The binder covers a patch of helices and loops on an ABC transporter ATP-binding protein, where leucine, isoleucine and valine side chains lie among several arginines and an aspartate.

Target sequence: MSMLLSMQNLSKAFGGLEVVRELSFDVPERTATALIGPNGAGKTTVFNLISGVYPVTSGSIRFRGSDIVNLPSRYRIKRGIARSFQNIRLIPRLSVIDNLLIGQHVTLTRPFDVMRPFRLVRDHEWICAAKAELSAFGLGQYADEPVGLLPYGIRKRVDLIRATLSSPSVLMLDEPAAGLNASETRELHSHLDILKDRGVTLLVIEHDMQFIRSVCEKIVVLNFGCKIAEGSFDQVRTDEQVREAYLGVEQAA

Starting binder, a 67-residue minibinder: ESPAEKEMSKLLDELEKYFDAKDYDKALKKASEAIKVYDNSDDANNEDAVWLLRNVYYYKLMIARAR

The predicted pose of the binder on its target:
């Protein structure tokens, strides 16, 4: 089993405050790995380090065996590291298809884009690809609808399609189930299963344990910037350090 | 707020002004300037910078359709 991402003694400090402390873990190819822990444990900082938003203080990040810590974030996207943010930033007045087209332009026309600028031909191919993906995920009926009129769960899944139209190797998800009802969460789970079946590797920040159990094969637990546990859902659930880290925190239903 | 975000936001405001005046050539020049600011920064996965860039491409799309 090859490791698509490998964090090796990864550290990040802000003004002397260590937020991530010599963190090591691997993300196996074609699996879903959850990164969990109490608020303030360093989870979002790890995502920002992998995506290149923050420079590392020390340590390395290997993607397909190559160290990427000095690679600017725009080239990490080009290498196949995609991210979907918790806050949906689609343009409400535009249709679904137009939002996807804009996302393709943002992703594919960045520096060193050697594709010819025949916008009419490229736009046709990208529109066809976007419509095909909408249909594949059961969202074809929304293609011409303004995004602002859609239910929140549908908008989240449109944003996932936007992030995956570039055919990423890894998709990083920041609390993808947040704010969803049970029906919407099931639809999201089905969407992510299709992506995994296509060979997309998932790295997920979540707090919904039911969602994590059903979606993720591997769980990494952070507390105070350190890994305190790693394993399957059942292994992590029974870990004493994990229980202690969550002790006194009311469970979200 | 990064220096790139501040500059892009300023360019987007100017772009919007030219677009509203139907001066599409000047609007497209502002769009190109904003894209260049983004491309020269390390903000590629900065959520706010990406959002500004999407709004730049929104105006490019609207201009293409107005013609």
């Amino acid at each position: 089993m090859s490791m698509l991402l490998s964090m090796q003694n990864l550290s990040k400090a802000f003004g002397g405050l260590e937020v991530v402390r010599e963190l090591s873990f691997d993300v196996p190819e074609r699996t879903a790995t959850a990164l969990i822990g109490p608020n303030g444990a360093g989870k979002t900082t790890v995502f920002n380090l992998i995506s290149g938003v923050y420079p590392v203080t020390s340590g390395s990040i290997r993607f397909r065996g190559s160290d990427i810590v000095n690679l600017p974030s725009r080239y990490r996207i080009k290498r196949g590291i995609a991210r979907s943010f918790q806050n949906i930033r689609l343009i409400p007045r535009l249709s679904v298809i137009d939002n996807l087209l804009i996302g393709q332009h943002v992703t594919l026309t960045r520096p060193f884009d050697v594709m010819r600028p025949f916008r009419l031909v490229r736009d046709h191919e990208w529109i066809c690809a976007a419509k095909a993906e909408l249909s594949a995920f059961g969202l074809g009926q929304y293609a011409d609808e303004p995004v602002g009129l859609l239910p929140y769960g549908i908008r989240k899944r449109v944003d996932l399609i936007r992030a995956t139209l570039s055919s990423p190797s890894v998709l990083m998800l920041d609390e993808p189930a947040a704010g969803l009802n049970a029906s919407e969460t099931r639809e999201l789970h089905s969407h992510l299963d299709i992506l995994k079946d296509r060979g997309v590797t998932l790295l997920v920040i979540e707090h919904d344990m039911q969602f994590i159990r059903s979606v993720c094969e591997k769980i990494v637990v952070l507390n105070f910037g350190c890994k305190i546990a790693e394993g399957s859902f059942d292994q992590v659930r029974t870990d004493e350090q994990v229980r202690e880290a969550y002790l006194g925190v009311e469970q979200a239903a | 707020e990064s220096p790139a975000e501040k500059e892009m936001s300023k360019l987007l405001d100017e772009l919007e002004k030219y677009f509203d005046a139907k001066d599409y050539d000047k609007a497209l020049k502002k769009a190109s300037e904003a894209i260049k600011v983004y491309d020269n920064s390390d903000d590629a996965n900065n959520e706010d910078a990406v959002w500004l860039l999407r709004n730049v491409y929104y105006y490019k799309l609207m201009i293409a359709r107005a013609r």

The binder's third helix lies across the target's Arg89, Ile91, Asp98, Ile102 and Val106. The end of its second helix and the loop that follows meet the target's Ser73 and Arg74. All structures and binding effects here are model predictions, so experiments might tell a different story.

Each round mutates the running best, which begins as the starting design.

## Round 1: Position 65

The first mutation is tryptophan in place of Arg65, which forms a salt bridge from the binder's third helix to the target's Asp98. It is predicted to weaken binding sharply.

The variant has no reliable placement on the target. Tryptophan is bulky and uncharged, so losing the charge pair is a plausible cause.

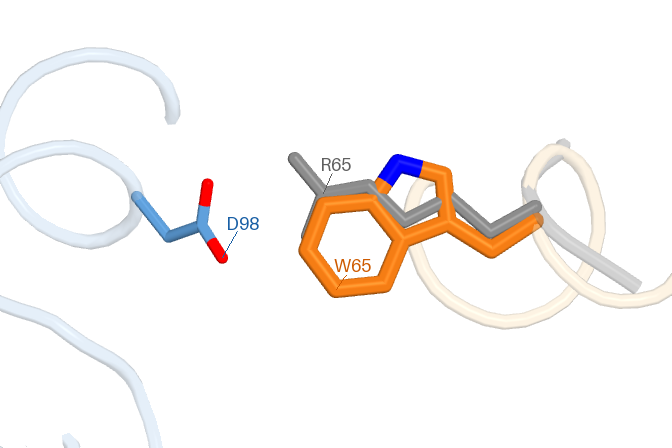
Tryptophan in place of Arg65, laid onto the earlier design's pose by the target's Asp98, with the old side chain gray, the new one orange and target residues blue. In every panel, a dashed line is a polar contact in that particular model; the text goes by what most predictions agree on, which may be fewer bonds.

## Round 2: Position 44

Next comes tryptophan in place of Ala44, a loop residue with no consistent target contact. The result is a poorer predicted binder.

Trp44 does pack against the target's Arg74, so the contacts leave the decline unexplained. Perhaps the loop accommodates a large ring poorly.

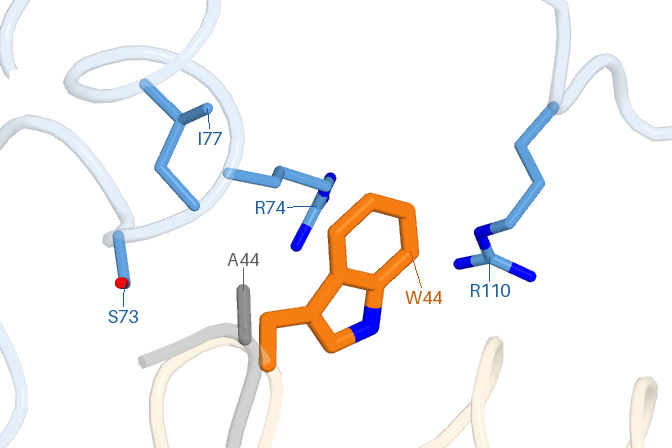
Tryptophan in place of Ala44, near the target's Ser73, Arg74 and Ile77.

## Round 3: Positions 42 and 47

This round puts serine in place of Asp42, which grazes the target's Arg74, and valine in place of Glu47, which rests on the target's Phe85 and Arg89 and forms a salt bridge with the latter. Predicted binding is greatly reduced.

No dependable pose emerges. Both mutations remove negative charge near an arginine, and either could be responsible.

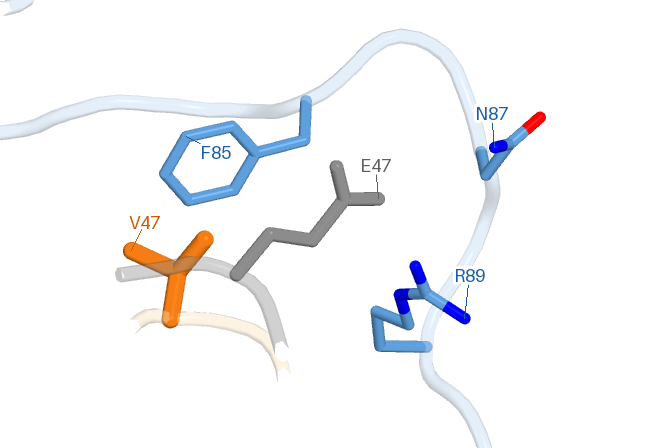
Valine in place of Glu47, with the target's Phe85, Asn87 and Arg89.

## Round 4: Positions 46 and 57

Here we have aspartate in place of Asn46, which just brushes the target's Val53, and valine in place of Tyr57, which lies against the target's His105 and Val106. The pair is predicted to destabilize the complex severely.

The binder's position becomes uncertain. Valine probably cannot cover the surface that the tyrosine ring does, though the new loop charge may also matter.

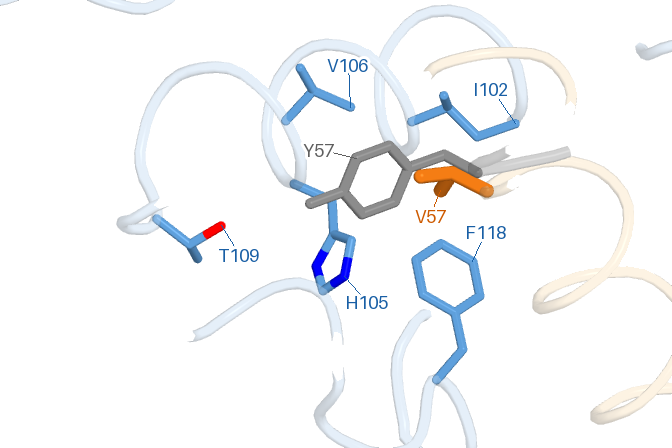
Valine in place of Tyr57, near the target's Ile102, His105 and Val106.

## Round 5: Positions 48 and 61

The variant has glycine in place of Asp48, a salt bridge partner of the target's Arg89, and arginine in place of Leu61, which sits against the target's Asp98 and Ile102. It is a far poorer predicted binder.

With no trustworthy pose, we can only reason from chemistry. Glycine drops a charge pair and tends to loosen helices, while arginine brings charge to a partly nonpolar contact.

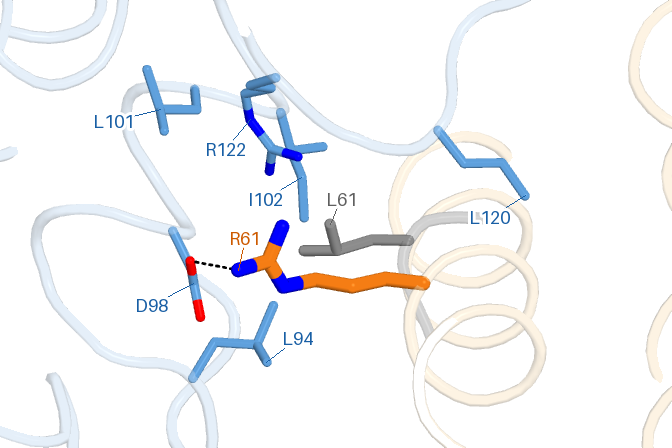
Arginine in place of Leu61, near the target's Leu94, Asp98 and Ile102.

## Round 6: Positions 39 and 51

Now there is glutamate in place of Asp39, which makes a backbone hydrogen bond to the target's Arg74, and tyrosine in place of Trp51, which packs against the target's Arg89, Leu90 and Ile91. Together they are predicted to weaken binding.

The complex has no well-supported arrangement. Tyrosine's smaller ring may cover that target loop less fully, but its effect cannot be separated from glutamate's.

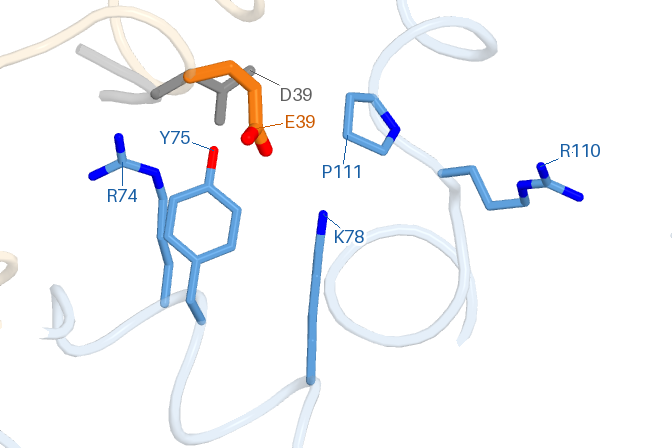
Glutamate in place of Asp39, near the target's Arg74, Arg110 and Pro111.

## Round 7: Position 61

The sole mutation is isoleucine in place of Leu61, the residue against the target's Asp98 and Ile102. It is predicted to be highly damaging.

The binder no longer finds a convincing position. These side chains are isomers, but isoleucine branches closer to the backbone and is less suited to a helix. Shape therefore seems to matter here as well as hydrophobicity.

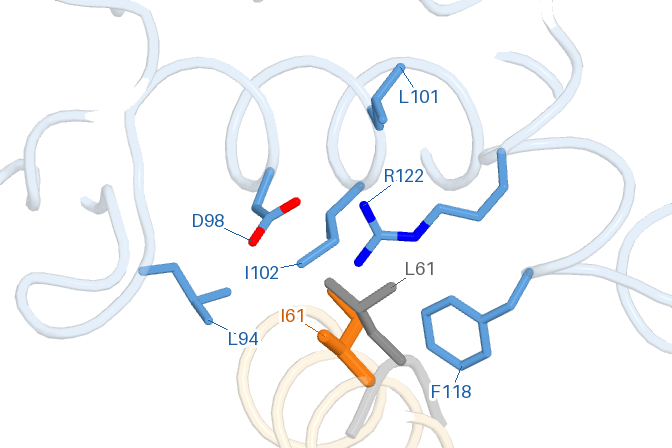
Isoleucine in place of Leu61, near the target's Asp98, Ile102 and Phe118.

## Round 8: Positions 38 and 48

This round combines glutamate in place of Tyr38, which has no lasting target contact, with isoleucine in place of Asp48, which pairs with the target's Arg89. Predicted binding falls steeply.

The pose is unresolved. As in round 5, the salt bridge from position 48 is removed, which hints at its value, but both variants carry a second mutation.

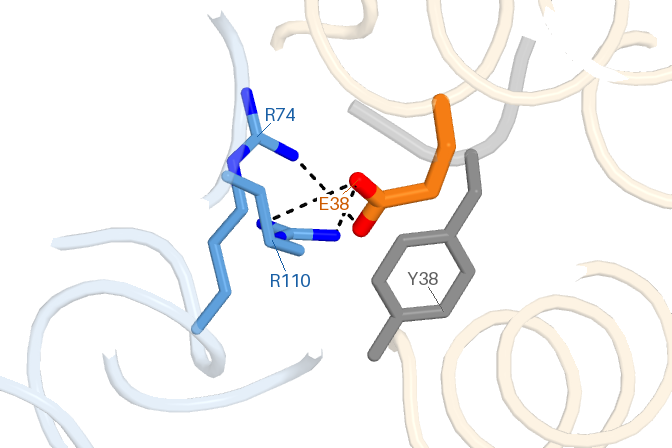
Glutamate in place of Tyr38, near the target's Arg74 and Arg110.

## Round 9: Positions 53 and 65

The mutations are isoleucine in place of Leu53, which touches the target's Val106, and glutamine in place of Arg65, the partner of the target's Asp98. They are predicted to destabilize the complex substantially.

No credible placement results. Glutamine can donate hydrogen bonds but, like tryptophan, lacks a positive charge. That fits round 1, although Ile53 may contribute.

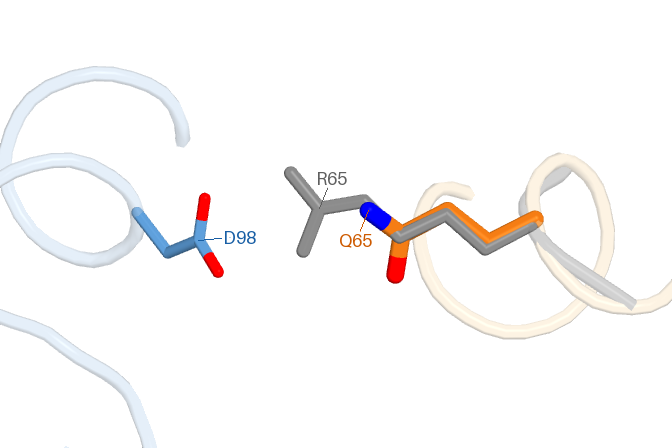
Glutamine in place of Arg65, laid onto the earlier design's pose beside the target's Asp98.

## Round 10: Position 58

Next is isoleucine in place of Tyr58, whose ring rests on the target's Ile91 and Leu94. This gives a much poorer predicted binder.

The variant cannot be placed with confidence. Isoleucine is nonpolar like those partners, so the loss probably reflects tyrosine's particular reach, flat shape or hydroxyl group.

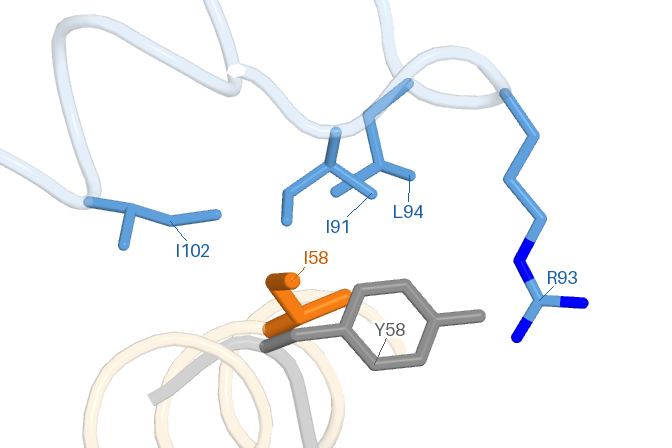
Isoleucine in place of Tyr58, with the target's Ile91, Arg93 and Leu94.

## Round 11: Positions 45 and 54

This round puts leucine in place of Asn45, which touches the target's Ser73, and leucine in place of Arg54. That arginine hydrogen bonds to the backbone of the target's Arg89 and packs against its Ile102 and Arg162, close to the latter's positive charge. The pair is predicted to strengthen binding and becomes the running best.

Leu45 packs against the target's Ser51 and Ile77 and makes a backbone hydrogen bond to Ser73. Leu54 contacts the target's Arg89, Val106 and Arg162, while the binder's Glu47 gains a hydrogen bond to the target's Asn87. Added loop packing or relief of charge repulsion could explain the gain, but this round cannot distinguish them.

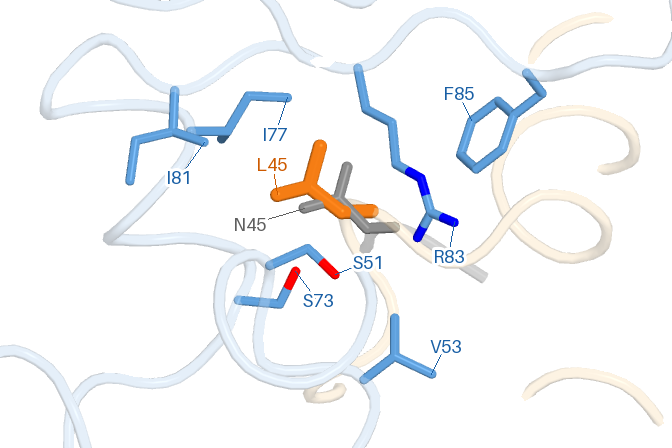
Leucine in place of Asn45, near the target's Ser51, Ser73 and Ile77.

## Round 12: Positions 58 and 64

With both leucines carried forward, we try glutamate in place of Tyr58 and valine in place of Ala64. Here the tyrosine packs against the target's Ile91, Arg93 and Leu94 and hydrogen bonds to Arg93, while the alanine makes no regular contact. Predicted binding is heavily reduced.

There is no reliable pose to inspect. Glutamate may be a poor substitute for a ring over nonpolar residues, and valine is less favorable than alanine in a helix.

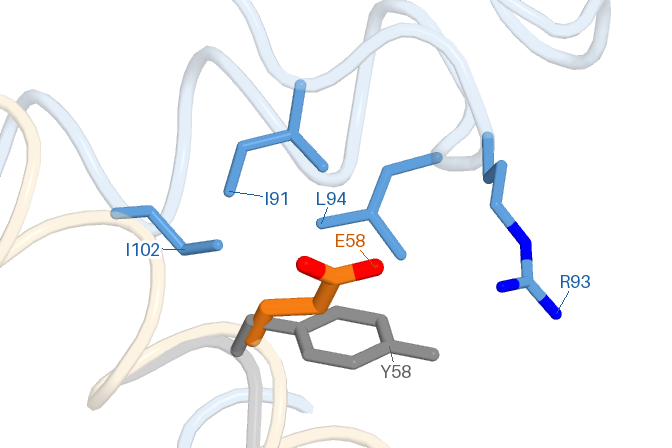
Glutamate in place of Tyr58, with the target's Ile91, Arg93 and Leu94.

## Round 13: Positions 42 and 58

The variant has glutamate in place of Asp42, now in a salt bridge with the target's Arg74, and tryptophan in place of Tyr58, which meets the target's Ile91, Arg93 and Leu94. The combination is predicted to be very damaging.

Its placement is uncertain. The mutations preserve charge and aromatic character, respectively, but both add size, which may spoil the fit at either site.

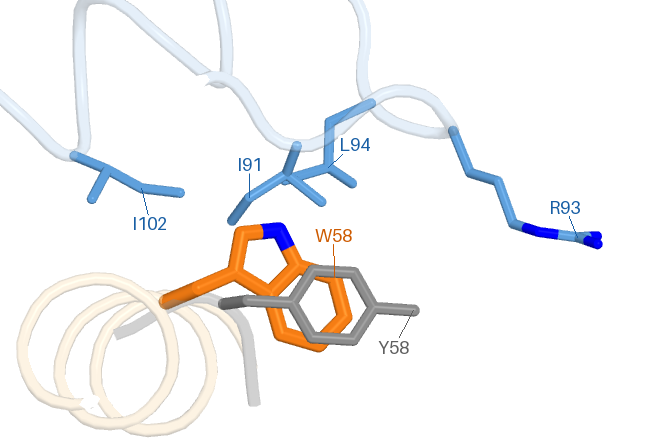
Tryptophan in place of Tyr58, near the target's Ile91, Arg93 and Leu94.

## Round 14: Positions 38 and 45

Here we have phenylalanine in place of Tyr38, which lacks a consistent target contact, and alanine in place of Leu45, which touches the target's Ser51 and Ile77 and makes a backbone hydrogen bond to Ser73. Predicted binding is improved, making this the running best.

Phe38 packs against the target's Arg110, while Ala45 keeps only the Ser51 contact. The new ring contact may help, or the loop may sit more comfortably with a small residue. Either way, leucine's extra packing appears dispensable in this design.

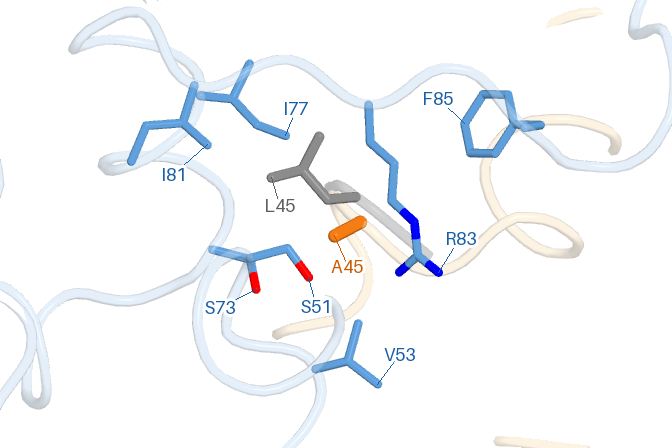
Alanine in place of Leu45, near the target's Ser51, Ser73 and Ile77.

## Round 15: Positions 58 and 64

The design with Phe38, Ala45 and Leu54 receives glutamate in place of Tyr58 and methionine in place of Ala64. The tyrosine rests on the target's Ile91 and Leu94 and hydrogen bonds to Arg93, while the alanine skims the target's Phe118 and Leu120. This is predicted to weaken binding greatly.

Glu58 touches the same target residues and forms a salt bridge with Arg93, and Met64 packs against the target's Phe118 and Arg122. These favorable-looking contacts do not explain the drop, though it fits the other variants that lose Tyr58.

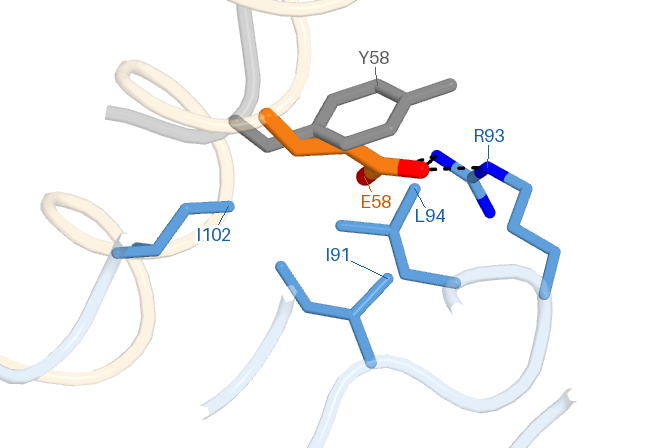
Glutamate in place of Tyr58, beside the target's Ile91, Arg93 and Leu94.

## Round 16: Positions 39 and 65

This round puts asparagine in place of Asp39, currently in a salt bridge with the target's Arg110, and leucine in place of Arg65, in another with the target's Asp98. The result is a much poorer predicted binder.

Neither new residue holds a contact with the target. Losing the charge pairs is the likely cause, though their shares are unknown.

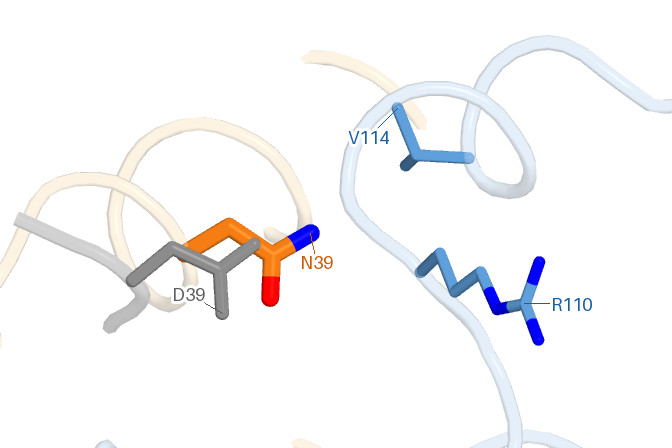
Asparagine in place of Asp39, with the target's Arg110 and Val114.

## Round 17: Position 54

The mutation is arginine in place of Leu54, which in the running best packs only against the target's Arg89. This return to the starting residue is predicted to be advantageous and is carried forward.

Arg54 regains its hydrogen bond to the backbone of the target's Arg89 and its packing against Ile102 and Arg162. The binder's Ala45 gains a backbone hydrogen bond to the target's Ser73, while Glu47 loses its salt bridge to the target's Arg89 and Tyr58 its hydrogen bond to the target's Arg93.

Arginine's reach and hydrogen bonding seem to outweigh the like charge nearby. This suggests that round 11's gain came from position 45, although the surrounding sequence has since changed.

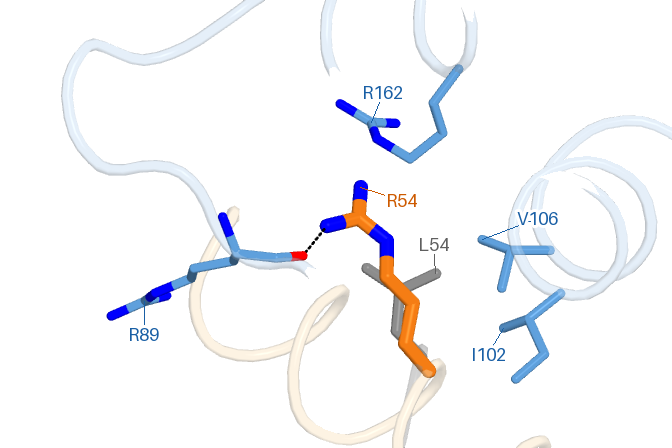
Arginine in place of Leu54, with the target's Arg89, Ile102 and Arg162.

## Round 18: Positions 54 and 61

The variant has lysine in place of Arg54, which meets the target's Arg89, Ile102 and Arg162, and phenylalanine in place of Leu61, which packs against the target's Asp98, Ile102 and Phe118. They are predicted to destabilize the complex considerably.

Lys54 keeps the hydrogen bond to the target's backbone and the like charge near Arg162, but loses arginine's packing. Phe61 touches the target's Asp98, Phe118 and Leu120. Both positions lose contact with the target's Ile102, as does the binder's Tyr57, so poorer coverage of that residue is a plausible cause.

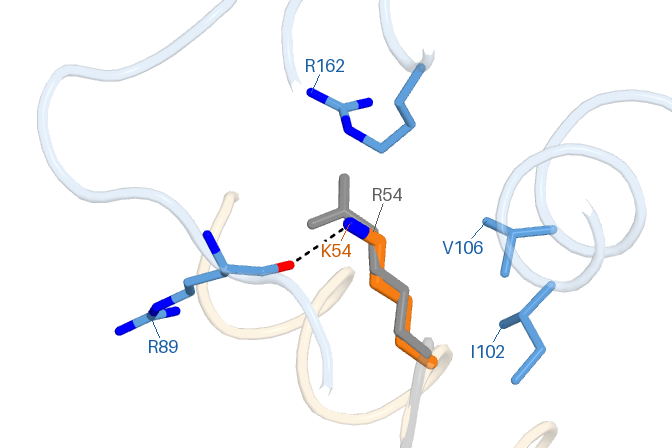
Lysine in place of Arg54, near the target's Arg89, Ile102 and Arg162.

## What this target wants

The best design overall comes from round 17: ESPAEKEMSKLLDELEKYFDAKDYDKALKKASEAIKVFDNSDDAANEDAVWLLRNVYYYKLMIARAR

It differs from the start only by phenylalanine in place of Tyr38 and alanine in place of Asn45, yet it is a far better predicted binder, with a confidently modelled interface.

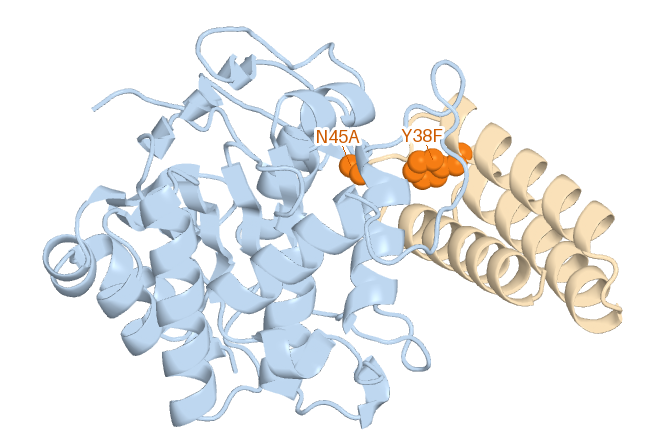
The whole final complex, with the target pale blue, the binder pale orange and the side chains that differ from the start as orange spheres.

The predictions favor keeping the binder's third helix as it began. Single mutations give the clearest support for Arg54 reaching the backbone of the target's Arg89, Tyr58 over its Ile91 and Leu94, Leu61 against its Ile102, and Arg65 paired with its Asp98.

Paired mutations give less direct support for acidic residues at binder positions 47 and 48 beside the target's Arg89, the broad ring of Trp51 over its Arg89 to Ile91, and Leu53 and Tyr57 against its Val106.

Around the target's Ser73 and Arg74, the predictions favor small alanines at binder positions 44 and 45, together with Phe38 and Asp39. All four make backbone hydrogen bonds there in the final model.

The predictions argue against bulk at position 44, neutral residues at 65, and replacing Tyr58 or Leu61, even with similar side chains. On this surface, a new contact does not by itself mean stronger predicted binding.